Side-chain replacements in a minibinder against a UspA domain-containing protein

The chemical problem at this site on the UspA domain-containing protein was an exposed strand edge with mixed surroundings. Its backbone offered hydrogen bonds that depend on close alignment, while the neighbouring helices and loops presented aliphatic, aromatic and charged side chains. A binder had to fit all of these together and repay the cost of stripping water from them.

Target sequence: MQKVLVPFDGSGNAKRALQYLVEFSRVYPDLEVHVLNVQTGPVTYGDYITGEMVEQMTTAALQKSAHVNNEAAVILQAANVHHQVHASTGEVVREVASAVKGLGCDTVVMGTRGMSNLSNLLLGSVASRVVHEVSVPVLLVK

Starting binder, 65 residues: MTEEDREMLAKPLIIKKKRDGSYAIDPNGPPGKFTALFVVSADSPEEAKAAFKKSFPDAPFEIEQ

Computed backbone of the complex, before any changes:
Amino acid sequence: MQKVLVPFDGSGNAKRALQYLVEFSRVYPDLEVHVLNVQTGPVTYGDYITGEMVEQMTTAALQKSAHVNNEAAVILQAANVHHQVHASTGEVVREVASAVKGLGCDTVVMGTRGMSNLSNLLLGSVASRVVHEVSVPVLLVK
Amino acid sequence: MTEEDREMLAKPLIIKKKRDGSYAIDPNGPPGKFTALFVVSADSPEEAKAAFKKSFPDAPFEIEQ
Repeated sequence: MQKVLVPFDGSGNAKRALQYLVEFSRVYPDLEVHVLNVQTGPVTYGDYITGEMVEQMTTAALQKSAHVNNEAAVILQAANVHHQVHASTGEVVREVASAVKGLGCDTVVMGTRGMSNLSNLLLGSVASRVVHEVSVPVLLVK
Repeated sequence: MTEEDREMLAKPLIIKKKRDGSYAIDPNGPPGKFTALFVVSADSPEEAKAAFKKSFPDAPFEIEQ
């Protein structure tokens, strides 16, 4: 693992994934961590919302993403882990797959504790879809 | 690198084929505190091992499955 993507929503599961990577970086110091927070985009209904309103809603979503991503940046910076944070709007699995391709990540790292038994891979819908949608290995952290 | 890190990396690795055609490798060995499961879509256990070795190039391991 040299360049990894971490889907990050600020949950305890996502923070455990970051902590795993902090420990990994002590063995592999060239590790580069890309944190991705995905916000759902604004839902428009016909012509009731102006383009200016859509822009304001998109800006607010990205500001929320920046606050969540700052939590990850604080953890990684305190541990001297090389990292960048990313924000996007859209459907989580599609945005994760797009970021893997666009950033050239070799691995996805994500947390799974609250969802299912790892030995059976009975994961939540997001983790299961990520395993099948990305072209790179997925490291599932308990 | 601590002694604990070295010991963890030296543990035997277990590869398991899943029903969906993916391979799971436990990089930390038998059950303990933790921790991560390495999942990859591969056509063979040899391809899965190669993908793991590329991701963990300095891991001293023997894959027994």

All structures and binding effects described here were computed, and none was measured.

In the starting model, the binder's third strand and the loop before it paired with that edge: binder Thr35, Leu37 and Val39 made backbone hydrogen bonds to target Lys142, Leu140 and Val138, respectively. Around them, binder Asp20 hydrogen-bonded to target His132, and binder Phe34 and Phe56 rested against target Tyr20 and Phe24. Each mutant was made from, and compared with, the best design so far, called the template. Replacements always refer to the binder.

1. The binder was altered by Asp20Tyr+Val40Trp, and its predicted grip on the target loosened. In the template, loop residue Asp20 bonded to target His132, and Val40 on the pairing strand lay against target Pro137. The mutant could not be placed reliably, so its contacts were unknown. Losing the hydrogen bond or crowding the strand with a large indole could each have been responsible. The starting design remained the template.

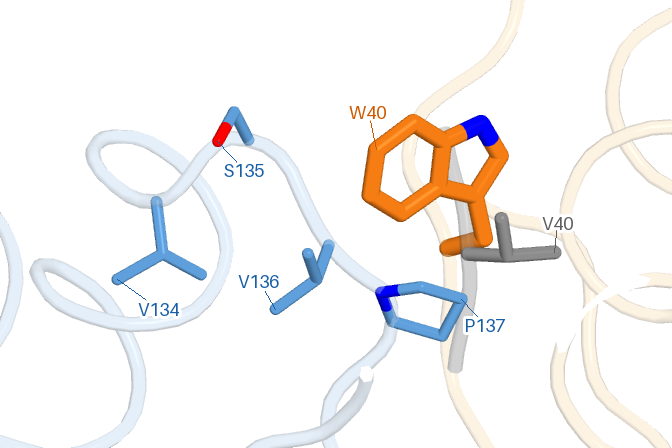
Val40Trp near target Val134, Ser135, Val136 and Pro137, with the old side chain gray, the new one orange and target residues blue. Throughout, dashed lines are the polar contacts of just the one model drawn; some don't hold up in repeat predictions, and the text doesn't count them.

2. Lys18Ala+Phe38Tyr made predicted binding essentially no different and was not kept. Position 18, on the first strand, only brushed target Leu118 and Leu121 with either side chain. On the pairing strand, Tyr38 retained target Leu139 but exchanged target Pro137 for target Met1. Binder Lys16 and Ser41 picked up contacts while Phe56 left target Phe24, so gains and losses may have cancelled.

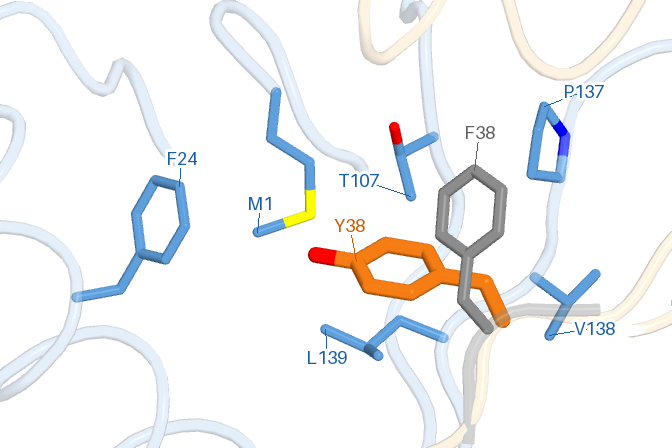
Phe38Tyr among target Met1, Phe24, Thr107, Pro137 and Leu139.

3. With Leu9Asp, the modelled interaction was largely undisturbed. Neither side chain at this first-helix position touched the target consistently, which probably explains why a charge was tolerated there. Binder Leu37 lost its contact with target Leu118 at no evident cost. The template kept Leu9.

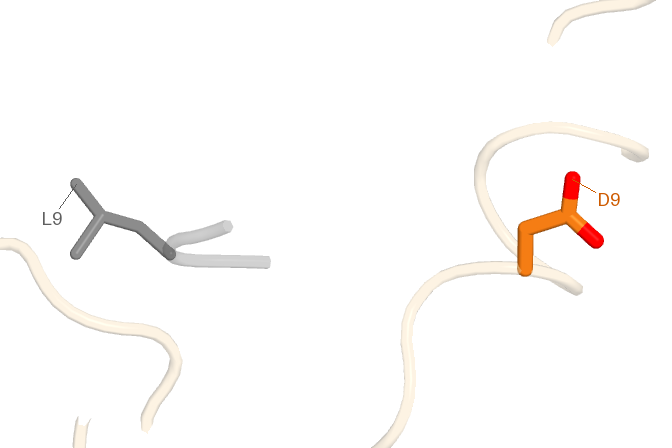
Leu9Asp, with the old binder laid onto the new pose and no target residue close enough to draw.

4. Pro31Leu changed a binder loop, and the computed grip tightened. Proline had made no lasting contact, whereas leucine reached Tyr20, Glu23 and Phe24 on a target helix. A branched hydrocarbon suits aromatic faces and the methylenes of glutamate, so covering this patch was a plausible source of the gain, although removing proline could also have relaxed the loop. This mutant became the template.

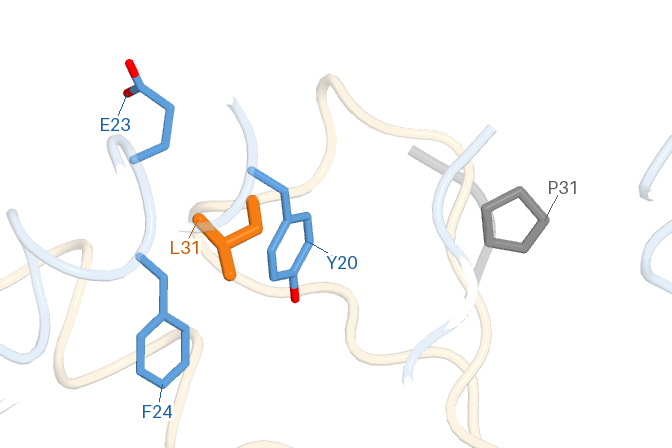
Pro31Leu beside target Tyr20, Glu23 and Phe24, with the old binder laid onto the new pose.

5. Lys33Met made predicted binding weaker. Lys33, in the same loop, had lain against target Glu23 and formed a salt bridge with it. Methionine has a similar reach but no charge, and the mutant gave no trustworthy arrangement of the complex. The likely inference was that the charge pair helped to position the loop. Lys33 stayed.

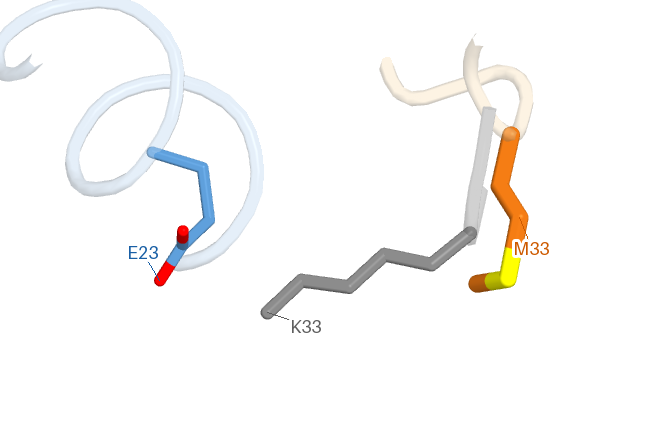
Lys33Met and target Glu23, with the mutant laid onto the earlier design's pose.

6. Due to Phe56Leu, the modelled interaction was reinforced. In the loop after the second helix, phenylalanine had touched target Phe24, while leucine touched both Phe24 and Tyr28. Binder Val40, Ala51 and Pro57 also gained packing against target Val136, Pro137 and Tyr28, respectively, although binder Leu31, Phe34 and Leu37 gave some up. The smaller side chain may have let this side of the binder settle more closely. Leu56 was carried forward.

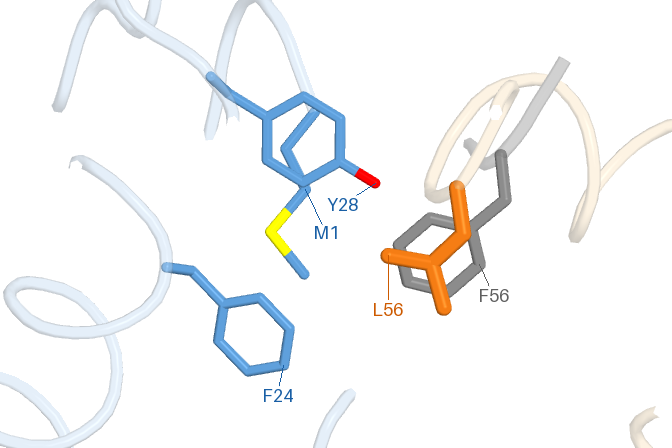
Phe56Leu with target Met1, Phe24 and Tyr28.

7. The binder received Met1Ser+Leu37Phe+Leu56Tyr, and its expected hold slackened. Binder Met1 had only grazed the target, and serine made no stable contact. Phe37 preserved the backbone bond to target Leu140 and lay against target Asn117, Leu118 and Leu121, while Tyr56 lost the leucine's contacts with target Phe24 and Tyr28. The binder shifted, and its Asp20 no longer bonded to target His132. A poorer fit for rings at position 56 would agree with the previous mutant, but no replacement was tested separately, and none was kept.

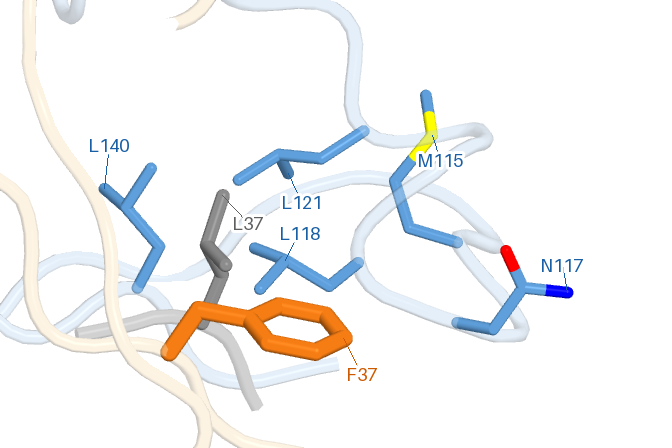
Leu37Phe among target Met115, Asn117, Leu118, Leu121 and Leu140.

8. Leu31Lys left computed binding about the same. In this template Leu31 only skimmed target Tyr20, and lysine found no regular partner, while binder Phe38 gained a contact with target Met1. There was apparently little leucine packing left to lose, which also suggested that the earlier benefit at position 31 might partly have come from removing proline. Leu31 was retained.

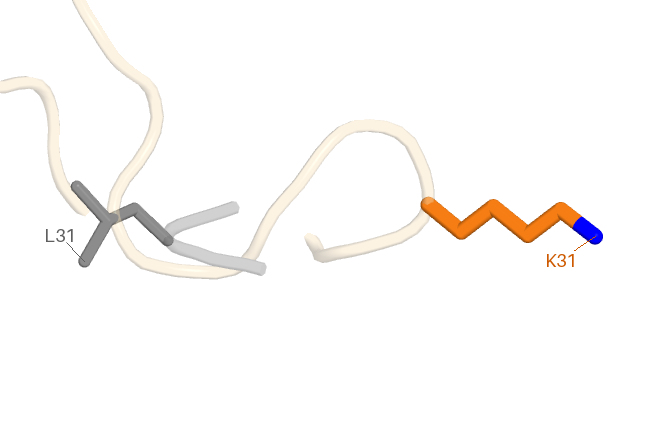
Leu31Lys, with the old binder laid onto the new pose and no target residue within drawing range.

9. Due to Val40Leu+Pro57Ile, the predicted interaction was severely undermined. Val40 had fitted against target Val136 and Pro137, and loop residue Pro57 against target Tyr28. No dependable pose emerged for the mutant. Valine favors strand geometry and proline restrains a loop, so these replacements may have spoiled the shape despite staying hydrophobic. Both mutants that enlarged position 40 had fared worse, but each carried another replacement. The template was unchanged.

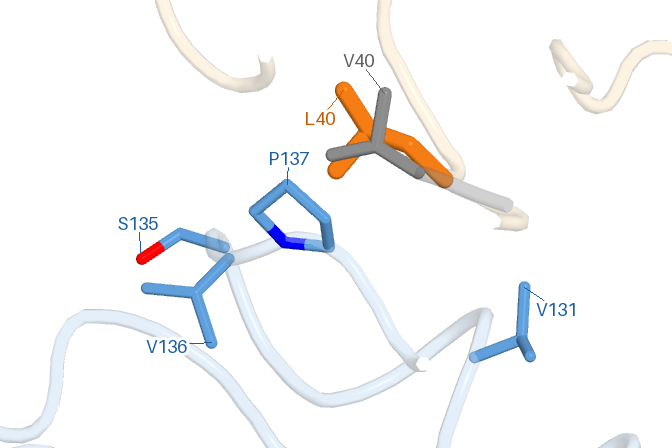
Val40Leu near target Val131, Ser135, Val136 and Pro137.

10. Phe52Tyr altered the binder's second helix, and the modelled grip stayed much as it was. Both rings rested on target Pro137, a common kind of pairing between an aromatic face and proline. The added hydroxyl found no hydrogen-bond partner on the target, and the replacement was not adopted.

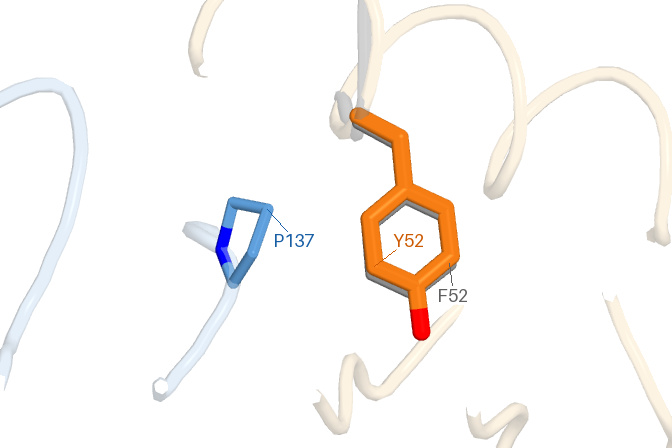
Phe52Tyr beside target Pro137.

11. Phe38Met made predicted binding stronger. Phenylalanine had contacted target Thr107, Pro137, Val138 and Leu139, whereas methionine kept Pro137 and Leu139 and reached target Met1. Binder Leu31 returned to target Tyr20, Glu23 and Phe24, while binder Leu56 and Pro57 left target Tyr28. Since tyrosine had brought no gain in an earlier combination, a flexible thioether may have suited this hydrophobic spot better than a rigid ring. Met38 entered the template.

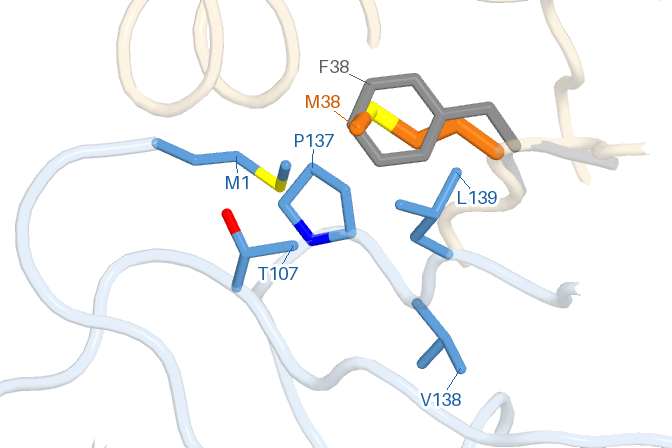
Phe38Met among target Met1, Thr107, Pro137, Val138 and Leu139.

12. Through Asp5Arg+Leu9Phe, the computed interaction was reinforced. Asp5 had scarcely reached target Val27, but arginine hydrogen-bonded to that residue's backbone and lay along target Val27 and Tyr28. Leu9 by now touched target Tyr28, as did its replacement. Binder Met8 also met target Val27, and binder Asp58 bonded to target Tyr28. Arginine's long chain and donor groups seemed to help engage the first helix, although its share could not be separated from that of Phe9. Both were carried forward.

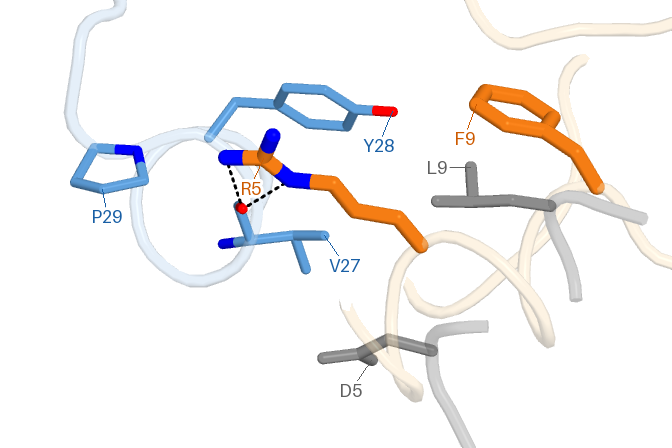
Asp5Arg+Leu9Phe near target Val27, Tyr28 and Pro29, with the old binder laid onto the new pose.

13. The binder was modified by Lys54Thr, which left its predicted hold about where it was. Either residue at this second-helix position made only glancing contact with target Asp106. The lysine had formed no salt bridge there, so its charge probably contributed little. The template kept Lys54.

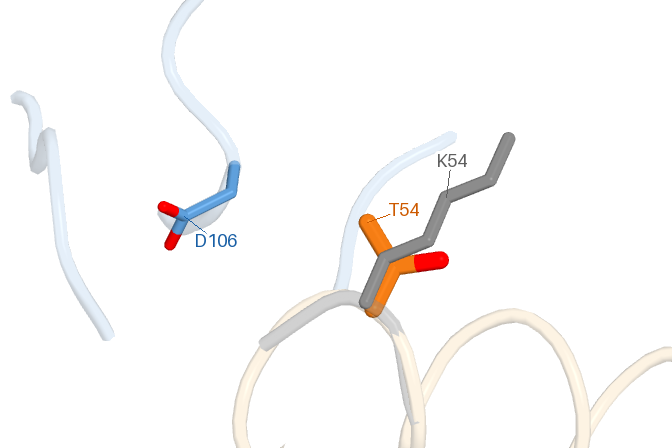
Lys54Thr and target Asp106.

14. Thr35Glu made no real difference to expected binding. Glutamate preserved the backbone bond to target Lys142 and added a salt bridge to it, but lost threonine's packing against target Leu118. An exposed charge pair often barely repays the cost of shedding water, and the lost packing may have offset any benefit. Thr35 stayed.

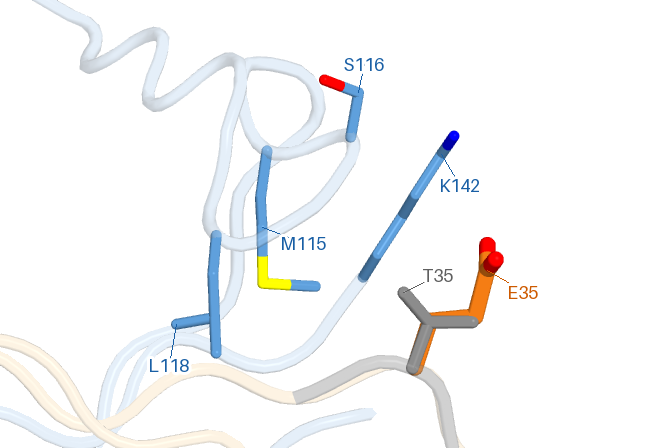
Thr35Glu with target Met115, Ser116, Leu118 and Lys142.

15. Due to Lys18Leu+Pro27Phe+Lys54Arg, the modelled interaction was strengthened. Lys18 had leaned on target Leu121, and leucine covered both Leu118 and Leu121, matching hydrocarbon with hydrocarbon. Loop residue Pro27 had hardly met the target, whereas phenylalanine nestled against target Tyr20, Phe24 and Leu139, and the backbones of binder Phe27 and Gly29 bonded to that tyrosine. Binder Pro30 gained contact with target Phe24 as Leu56 lost it. Arg54 remained marginal to target Asp106, so positions 18 and 27 were the likelier contributors, though neither was isolated. All three joined the template.

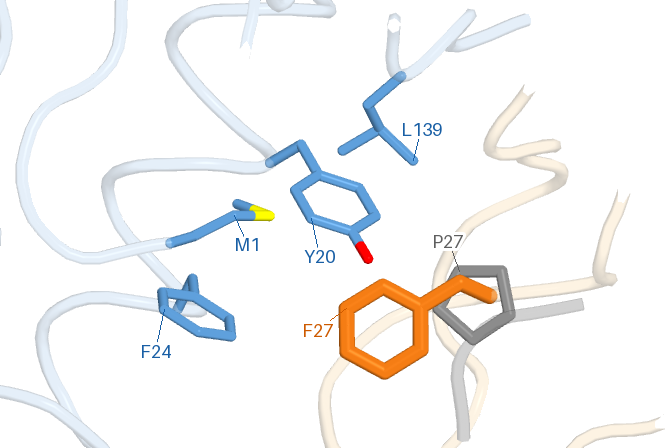
Pro27Phe among target Met1, Tyr20, Phe24 and Leu139.

16. The binder took on Met1Pro+Ala24Gly+Leu37Glu, and its computed grip was essentially preserved. Pro1 gained contact with target Val27, while Gly24 on the second strand lost a faint one with target Leu118. Glu37 gave up leucine's packing with target Met115, Leu118 and Leu121, but touched target Asn117 and hydrogen-bonded to the Leu118 backbone. Strand pairing with target Leu140 survived, and the new contacts may have compensated for the lost ones. The set was not kept.

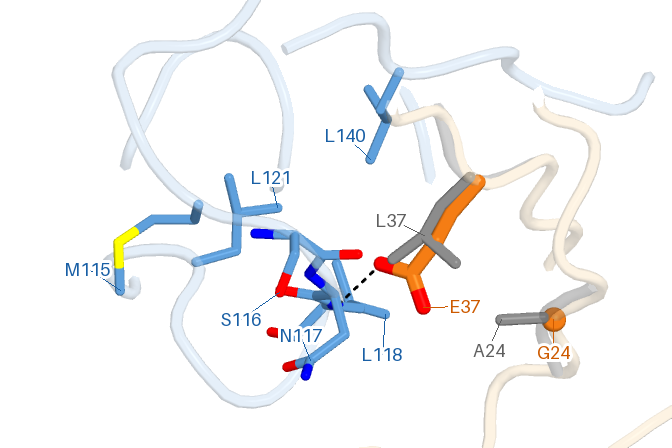
Ala24Gly+Leu37Glu near target Met115, Asn117, Leu118, Leu121 and Leu140.

17. Leu18Met made predicted binding neither clearly stronger nor weaker. Methionine covered target Leu118 and Leu121 just as leucine had, suggesting that this patch accepted either medium-sized hydrophobic side chain. Leu18 remained.

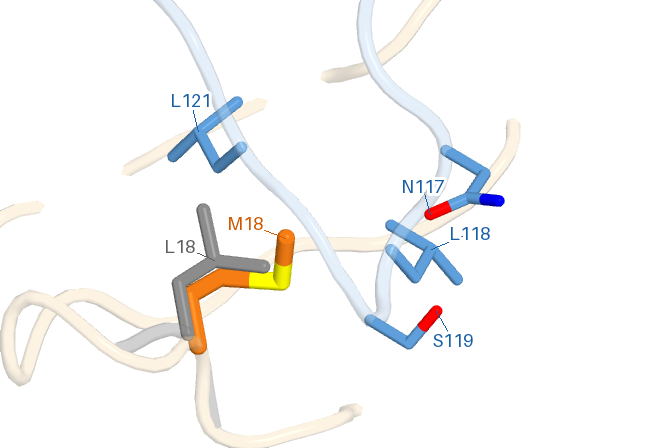
Leu18Met beside target Asn117, Leu118, Ser119 and Leu121.

18. With Phe27Leu+Ser41Ala, the modelled interaction was about as strong as before. Ala41, just past the pairing strand, retained serine's contacts with target Val131 and His132. Leu27 only grazed target Tyr20 and Leu139, and the loop's backbone bonds to that tyrosine disappeared. However, binder Leu31 returned to target Tyr20 and Phe24, and binder Leu56 to Phe24, so neighbours seemed able to cover the vacated surface. The template stood.

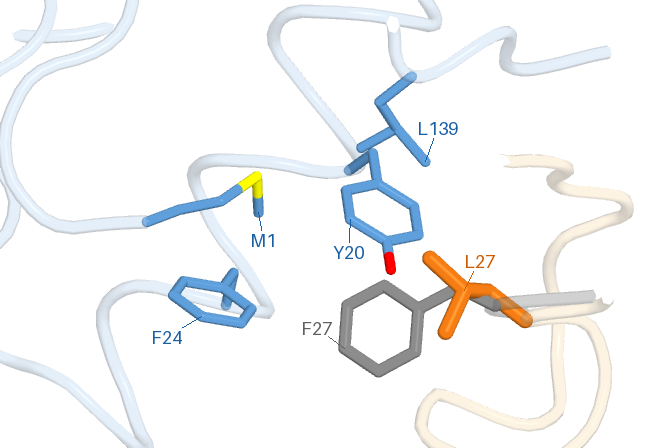
Phe27Leu with target Met1, Tyr20, Phe24 and Leu139.

The best design overall was mutant 15, which was predicted to bind far better than the start. It carried Asp5Arg+Leu9Phe+Lys18Leu+Pro27Phe+Pro31Leu+Phe38Met+Lys54Arg+Phe56Leu.

Final binder: MTEERREMFAKPLIIKKLRDGSYAIDFNGPLGKFTALMVVSADSPEEAKAAFKRSLPDAPFEIEQ

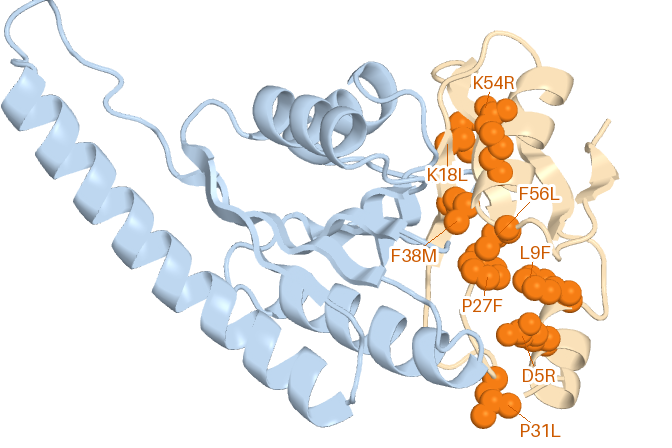
The whole final complex, with the target pale blue, the binder pale orange and side chains that differ from the start shown as orange spheres.

For this target, the predictions favored a binder whose positions 35, 37 and 39 paired with the backbone of target Lys142, Leu140 and Val138, flanked by well-fitted hydrophobic side chains. Single replacements supported flexible methionine at 38, leucine over phenylalanine at 56, and a lysine at 33 facing target Glu23. They also favored leucine over proline at 31, although lysine later served about as well and Leu31 made no steady contact in the final model.

Evidence from combinations favored Arg5 and Phe9 at target Val27 and Tyr28, leucine or methionine at 18 against target Leu118 and Leu121, and hydrophobic cover for target Tyr20 and Phe24, whether from binder Phe27 or its neighbours. Little was predicted to come from varying position 54, adding a hydroxyl at 52 or adding a salt bridge at 35. The models argued against removing the charge at 33 and, less certainly because the replacements came in groups, against tyrosine at 20 or 56, bulkier side chains in place of Val40, and giving up Pro57.